The target was 3-hydroxyacyl-[acyl-carrier-protein] dehydratase FabZ from Fusobacterium nucleatum subsp. nucleatum.

Target sequence: MLDILEIMKRIPHRYPFLLVDRILEMDKEAQIIKGKKNVTMNEEFFNGHFPGHPIMPGVLIIEGMAQCLGVMVMENFPGKVPYFAAIENAKFKNPVKPGDTLIYDVKVDKVKRNFVKATGKTYVDDAVVAEASFTFVIADM

Starting minibinder: MRLRLTPEEARRVREIARRWIRNVPGGSGAARVLRILARGEEEVDVDDNDLAMLIAQINSYLPPGISEEERRAMLRILLEKMEEADS

This is the structural model for those sequences.
Amino acid sequence: MLDILEIMKRIPHRYPFLLVDRILEMDKEAQIIKGKKNVTMNEEFFNGHFPGHPIMPGVLIIEGMAQCLGVMVMENFPGKVPYFAAIENAKFKNPVKPGDTLIYDVKVDKVKRNFVKATGKTYVDDAVVAEASFTFVIADM
Amino acid sequence: MRLRLTPEEARRVREIARRWIRNVPGGSGAARVLRILARGEEEVDVDDNDLAMLIAQINSYLPPGISEEERRAMLRILLEKMEEADS
Repeated sequence: MLDILEIMKRIPHRYPFLLVDRILEMDKEAQIIKGKKNVTMNEEFFNGHFPGHPIMPGVLIIEGMAQCLGVMVMENFPGKVPYFAAIENAKFKNPVKPGDTLIYDVKVDKVKRNFVKATGKTYVDDAVVAEASFTFVIADM
Repeated sequence: MRLRLTPEEARRVREIARRWIRNVPGGSGAARVLRILARGEEEVDVDDNDLAMLIAQINSYLPPGISEEERRAMLRILLEKMEEADS
């Protein structure tokens, strides 16, 4: 639905911290968004996490869900950036490795002005690999 | 944004804000919010962007003279009141 060029117009994140490749579905009425990231051996974080044993850091999966959500919500906040305020109930159910494709599935729970609360699940091959609730606040750079 | 604090929340936030403000640049958005909170009022108006900047800062470090429990209490109160705030 949205390619990387459209994603880059909507969120400020860039290499090596841009963690969503494509938007698959976005429903602004239901306030849900689904995105995709191909996880490859070329990811910079595999250099350190861990040498000889590449596992995507769980916190970066949460970051990817937040970036995916940002594609939908940040259009109302041009020139601003999201800051994490809280992450709650985070669970990491399966390790993510090079060759995996992440499907982010994120729902907005509440929006008040520049405060956003959401819940997300991330899948590989239809199995949940991570889930969390998170809050971010949107402000100037 | 209008925040509506209970009397106990206002007292607690005031005490923490008065000590926290020593650790932020005086011209910053965080400092502006901390000065307002330091008044101890139960209903306060703060700029949305300035409040978000304070929230981000509270999450980033623990300044001297503030306990971890106090940092968590302030963050919890502010996030709850932001969630409850009128549009």

All structures and binding effects here are model predictions, and experiments might show otherwise.

## Round 1: Met1 and Asn49

With Met1→Tyr and Asn49→Lys engineered into the binder, the target was predicted to find it a looser partner than the starting design, which remained the incumbent. Met1, in the first strand, had rested against target Arg113. Asn49, in helix 3, had touched target Ala139 and hydrogen-bonded to both the backbone and side chain of Asp140. The variant could not be placed reliably, and the two effects could not be separated.

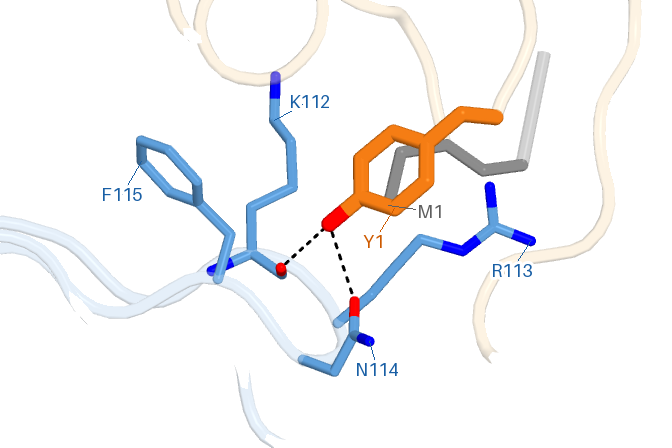
Met1→Tyr beside target Lys112, Arg113, Asn114 and Phe115, with the old side chain gray, the new one orange and target residues blue. The close-ups each come from a single predicted structure, whose polar contacts are dashed; the text counts only contacts that most of the models share.

## Round 2: Asn59

The Asn59→Ile variant's predicted affinity sank below the incumbent's. Asn59, in helix 3, had hydrogen-bonded to the target backbone at Phe84 and Ala85. No dependable pose emerged, but isoleucine's side chain cannot make such bonds, and its branched shape may have offered little packing in exchange.

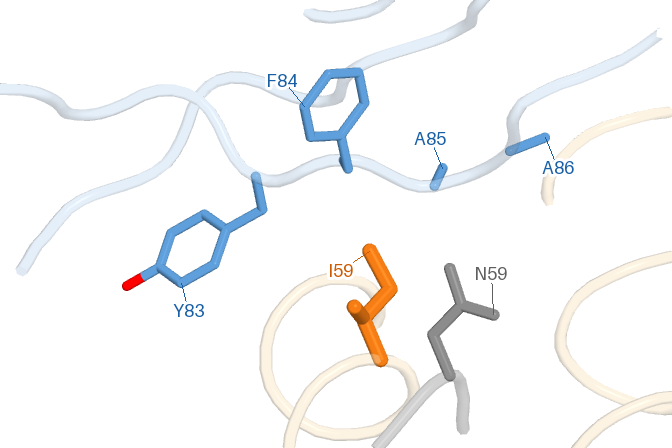
Asn59→Ile beside target Tyr83, Phe84, Ala85 and Ala86.

## Round 3: Asn49, Ala52 and Glu83

The prediction for Asn49→Lys, Ala52→Ser and Glu83→Asp together was a worse binder. Ala52 had lain against target Val137, while Glu83, in helix 4, had met target Phe115 and formed salt bridges with Lys110 and Lys117. Serine brought polarity to a hydrophobic contact and aspartate shortened the acid's reach. Either change, or the loss of Asn49, could have mattered; the new geometry was uncertain.

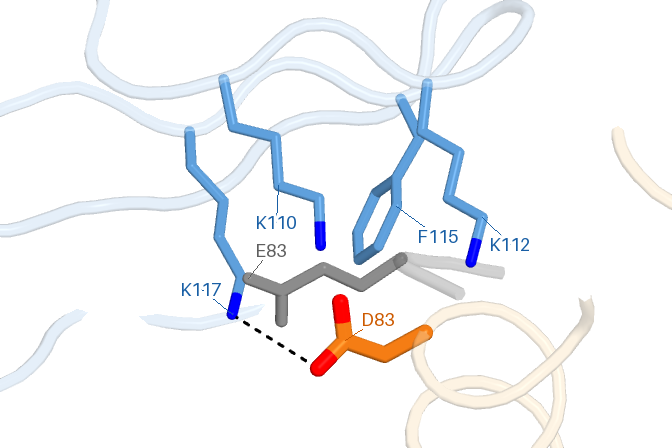
Glu83→Asp among target Lys110, Lys112, Phe115 and Lys117.

## Round 4: Glu83

Once Glu83→Tyr was made, the binder was expected to grip the target more loosely than the incumbent did. The ring's contacts could not be established, but the mutation removed the charge that had paired with target Lys110 and Lys117. An aromatic group was apparently no substitute, even with target Phe115 nearby.

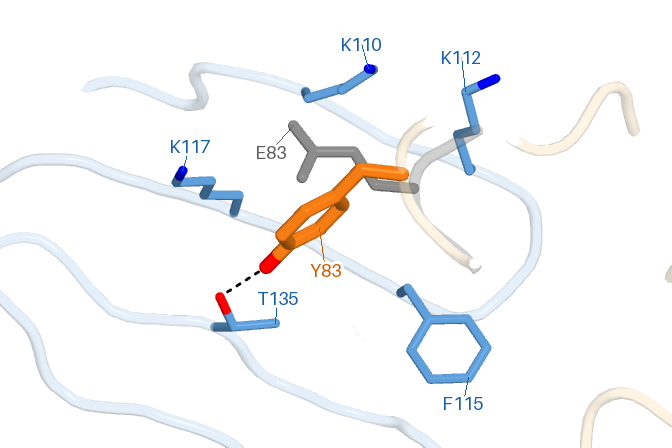
Glu83→Tyr near target Lys110, Phe115, Lys117 and Thr135.

## Round 5: Ser87

Engineering in Ser87→Tyr gave the target a looser partner, by prediction. The binder's terminal serine had only grazed target Arg113, and the variant had no trustworthy placement, so the contacts did not explain the loss.

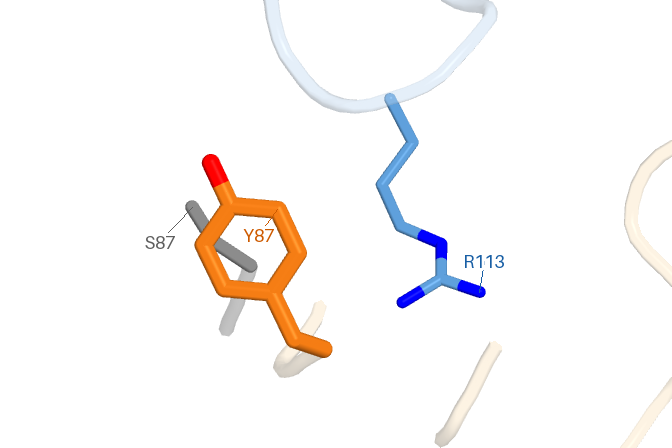
Ser87→Tyr beside target Arg113.

## Round 6: Asn49

The computed affinity of the Asn49→His variant fell below the incumbent's. Although its pose was unresolved, this mutation isolated a position previously changed only in combination. The small amide probably fitted target Asp140 in a way that a bulkier imidazole, and perhaps the earlier lysine, could not reproduce.

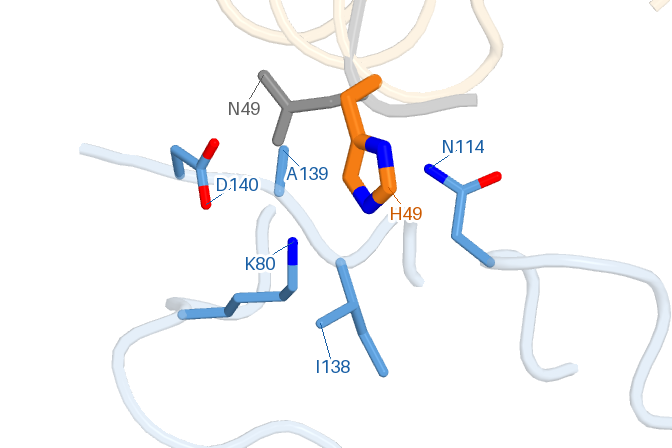
Asn49→His near target Lys80, Asn114, Ala139 and Asp140.

## Round 7: Met1 and Asp86

Met1→Gln with Asp86→Gln was modelled as a probably neutral change, and was not kept. Gln1 preserved the contact with target Arg113 and added a hydrogen bond to Asn114, while binder position 86 stayed peripheral. Elsewhere, binder Asp48 shifted its packing from target Arg113 to Asn114, Asn49 lost its bond to the target Asp140 side chain, and Met53 left target Ala139. Gains and losses may have cancelled.

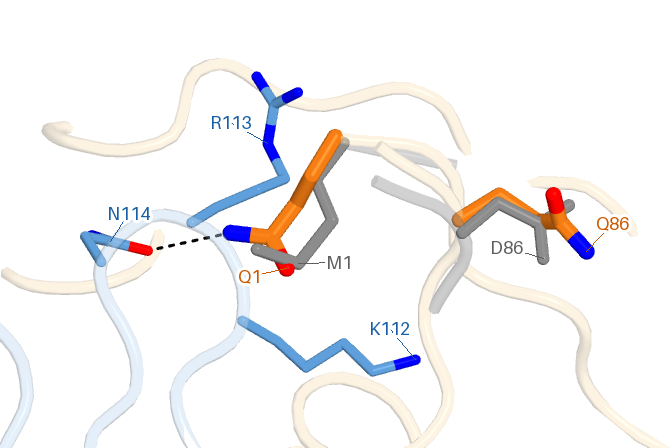
Met1→Gln and Asp86→Gln near target Lys112, Arg113 and Asn114.

## Round 8: Met1 and Asn59

Once Met1→Trp and Asn59→Phe were made, the binder was predicted to grip more tightly, and it became the incumbent. Where methionine had met only target Arg113, Trp1 spread across Lys112, Arg113 and Phe115 and hydrogen-bonded to Asn114. Phe59 gave up asparagine's hydrogen bonds but lay along target Phe84, Ala85 and Ala86. Binder Glu83 gained a backbone hydrogen bond to target Lys112 and packing against Lys117, while Met82 lost target Val137.

Broad rings plausibly suited these surfaces, with phenylalanine repaying the lost bonds as isoleucine had not. Neither mutation was tested alone, however, so the credit belonged to the pair.

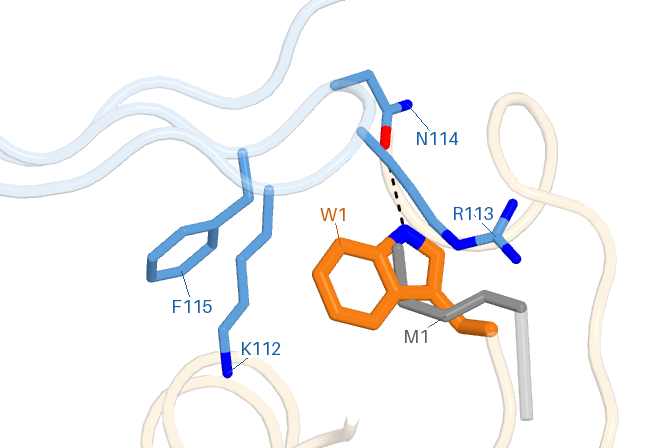
Met1→Trp beside target Lys112, Arg113, Asn114 and Phe115.

## Round 9: Ser87

With Ser87→Asn built in, the target was expected to find the binder an essentially unchanged partner, and serine stayed. Asn87 settled against target Arg113, and binder Leu79 reached target Phe115. Binder Glu83, however, traded its salt bridge with target Lys110 for a backbone hydrogen bond and stopped packing against Lys117, perhaps offsetting those gains.

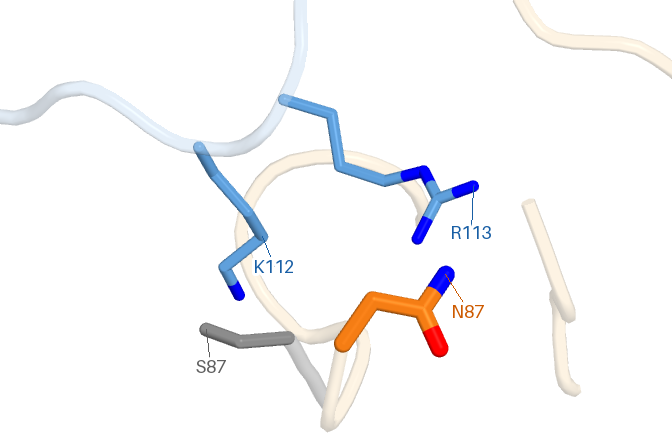
Ser87→Asn near target Lys112 and Arg113.

## Round 10: Ile55

The Ile55→Val variant's predicted affinity rose slightly, enough to make it the incumbent. In helix 3, isoleucine had touched target Ala85 and Val137, whereas valine kept only Val137. A lost contact did not explain a gain, though the smaller side chain may have eased crowding near binder Phe59, one helical turn away.

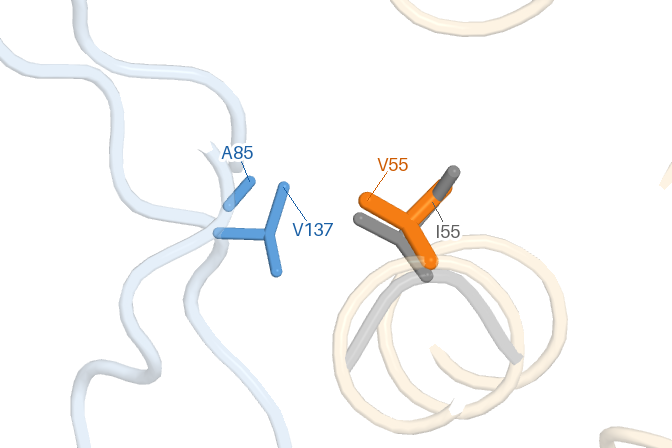
Ile55→Val beside target Ala85 and Val137.

## Round 11: Asp48, Leu75 and Leu79

For Asp48→Thr, Leu75→Met and Leu79→Gln, the computed verdict was a far worse binder. Asp48 had formed a salt bridge with target Arg113 and a backbone hydrogen bond with Asn114. In helix 4, Leu79 had sat against target Ala85, which Leu75 scarcely reached. Removing a charge pair while making a hydrophobic contact polar could have been doubly costly, but no credible complex emerged and no single mutation could be blamed.

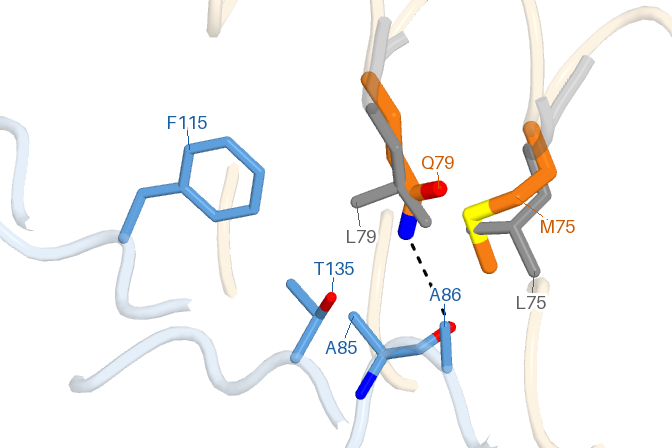
Leu79→Gln and Leu75→Met near target Ala85, Ala86, Phe115 and Thr135.

## Round 12: Met53, Leu62 and Ala73

After Met53→Leu, Leu62→Arg and Ala73→Ser, the modelled grip was tighter than the incumbent's, and all three were carried forward. Leu53, in helix 3, met target Tyr83 and Ala139 just as methionine had. Binder positions 62 and 73 made no lasting target contact before or after. The contacts left the gain unexplained, although a less flexible leucine or a more polar binder surface might have helped.

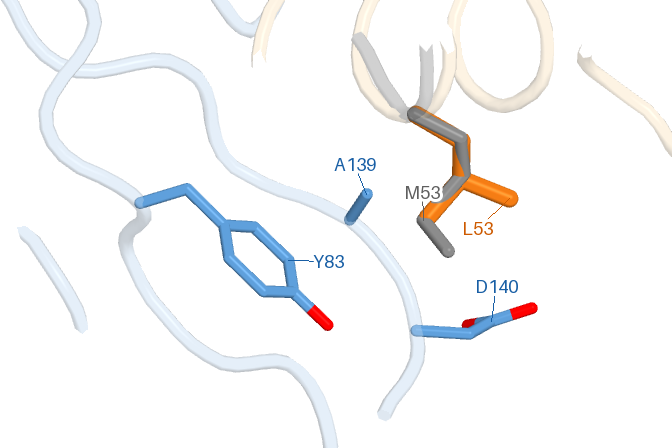
Met53→Leu near target Tyr83, Ala139 and Asp140.

## Round 13: Ala56 and Phe59

Introducing Ala56→Glu and Phe59→Asn was predicted to leave the target with a looser partner. The restored Asn59 bonded to the backbone of target Phe84 but lacked the ring's broad packing. Glu56 still touched target Tyr83, yet binder Leu53 lost that residue, while Val55 picked up target Ala85. The result was consistent with a preference for phenylalanine at 59, for a small uncharged residue at 56, or both.

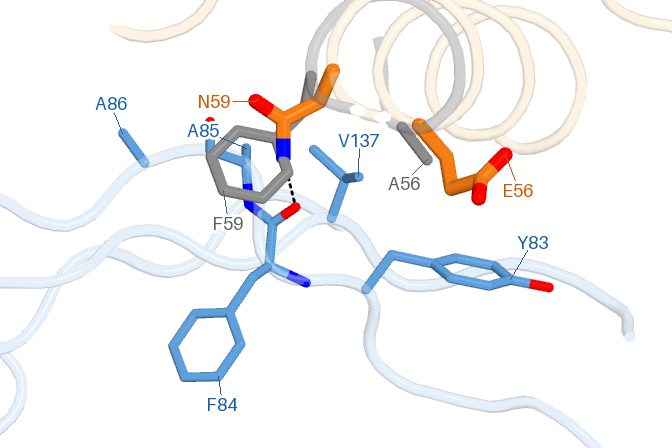
Phe59→Asn and Ala56→Glu near target Tyr83, Phe84, Ala85 and Ala86.

## Round 14: Ile58

The Ile58→Ala variant's computed affinity stayed about level with the incumbent's, and the mutation was not adopted. Neither side chain at this helix 3 position engaged the target steadily, which probably explained the tolerance. A new hydrogen bond from binder Asn49 to target Lys80 brought no evident benefit.

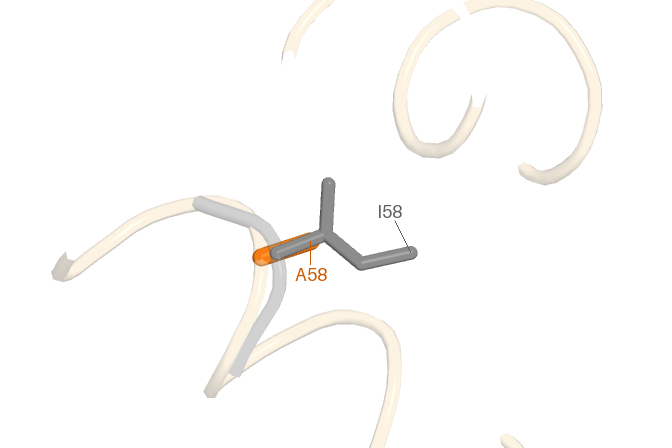
Ile58→Ala, with no target residue close enough to be drawn.

## The final design and the target's preferences

The best design was the incumbent from round 12, carrying Met1→Trp, Met53→Leu, Ile55→Val, Asn59→Phe, Leu62→Arg and Ala73→Ser. It was predicted to bind far better than the starting design, with moderate confidence in its interface.

Final sequence: WRLRLTPEEARRVREIARRWIRNVPGGSGAARVLRILARGEEEVDVDDNDLALLVAQIFSYRPPGISEEERRSMLRILLEKMEEADS

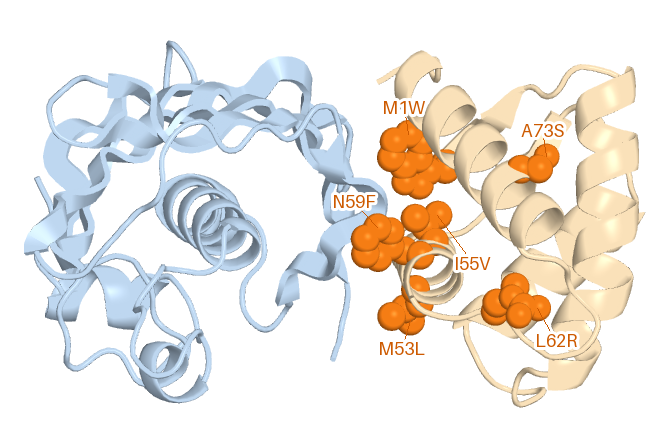
The final complex, with the target pale blue, the binder pale orange and side chains that differ from the start as orange spheres.

Along the target's strands, the predictions favored hydrophobic packing from helix 3: an aromatic Phe59 over target Phe84 to Ala86, Leu53 and a small Ala56 against target Tyr83, and compact Ala52 and Val55 against target Val137. From helix 4, Leu79 and Met82 covered target Ala85 and Phe115, respectively. At the target's basic stretch, the favored design placed a broad Trp1 across Lys112, Arg113 and Phe115. It also kept its polar anchors: acidic Asp48 for target Arg113, the longer Glu83 for target Lys110 and Lys117, and the amide of Asn49 for target Asp140.

The predictions disfavored histidine at binder position 49, isoleucine at 59 and tyrosine at 83 or 87. They also disfavored combinations that removed Asp48 or Asn49, shortened Glu83, or put polar side chains at 52, 56 or 79, although the individual costs within those combinations remained unknown.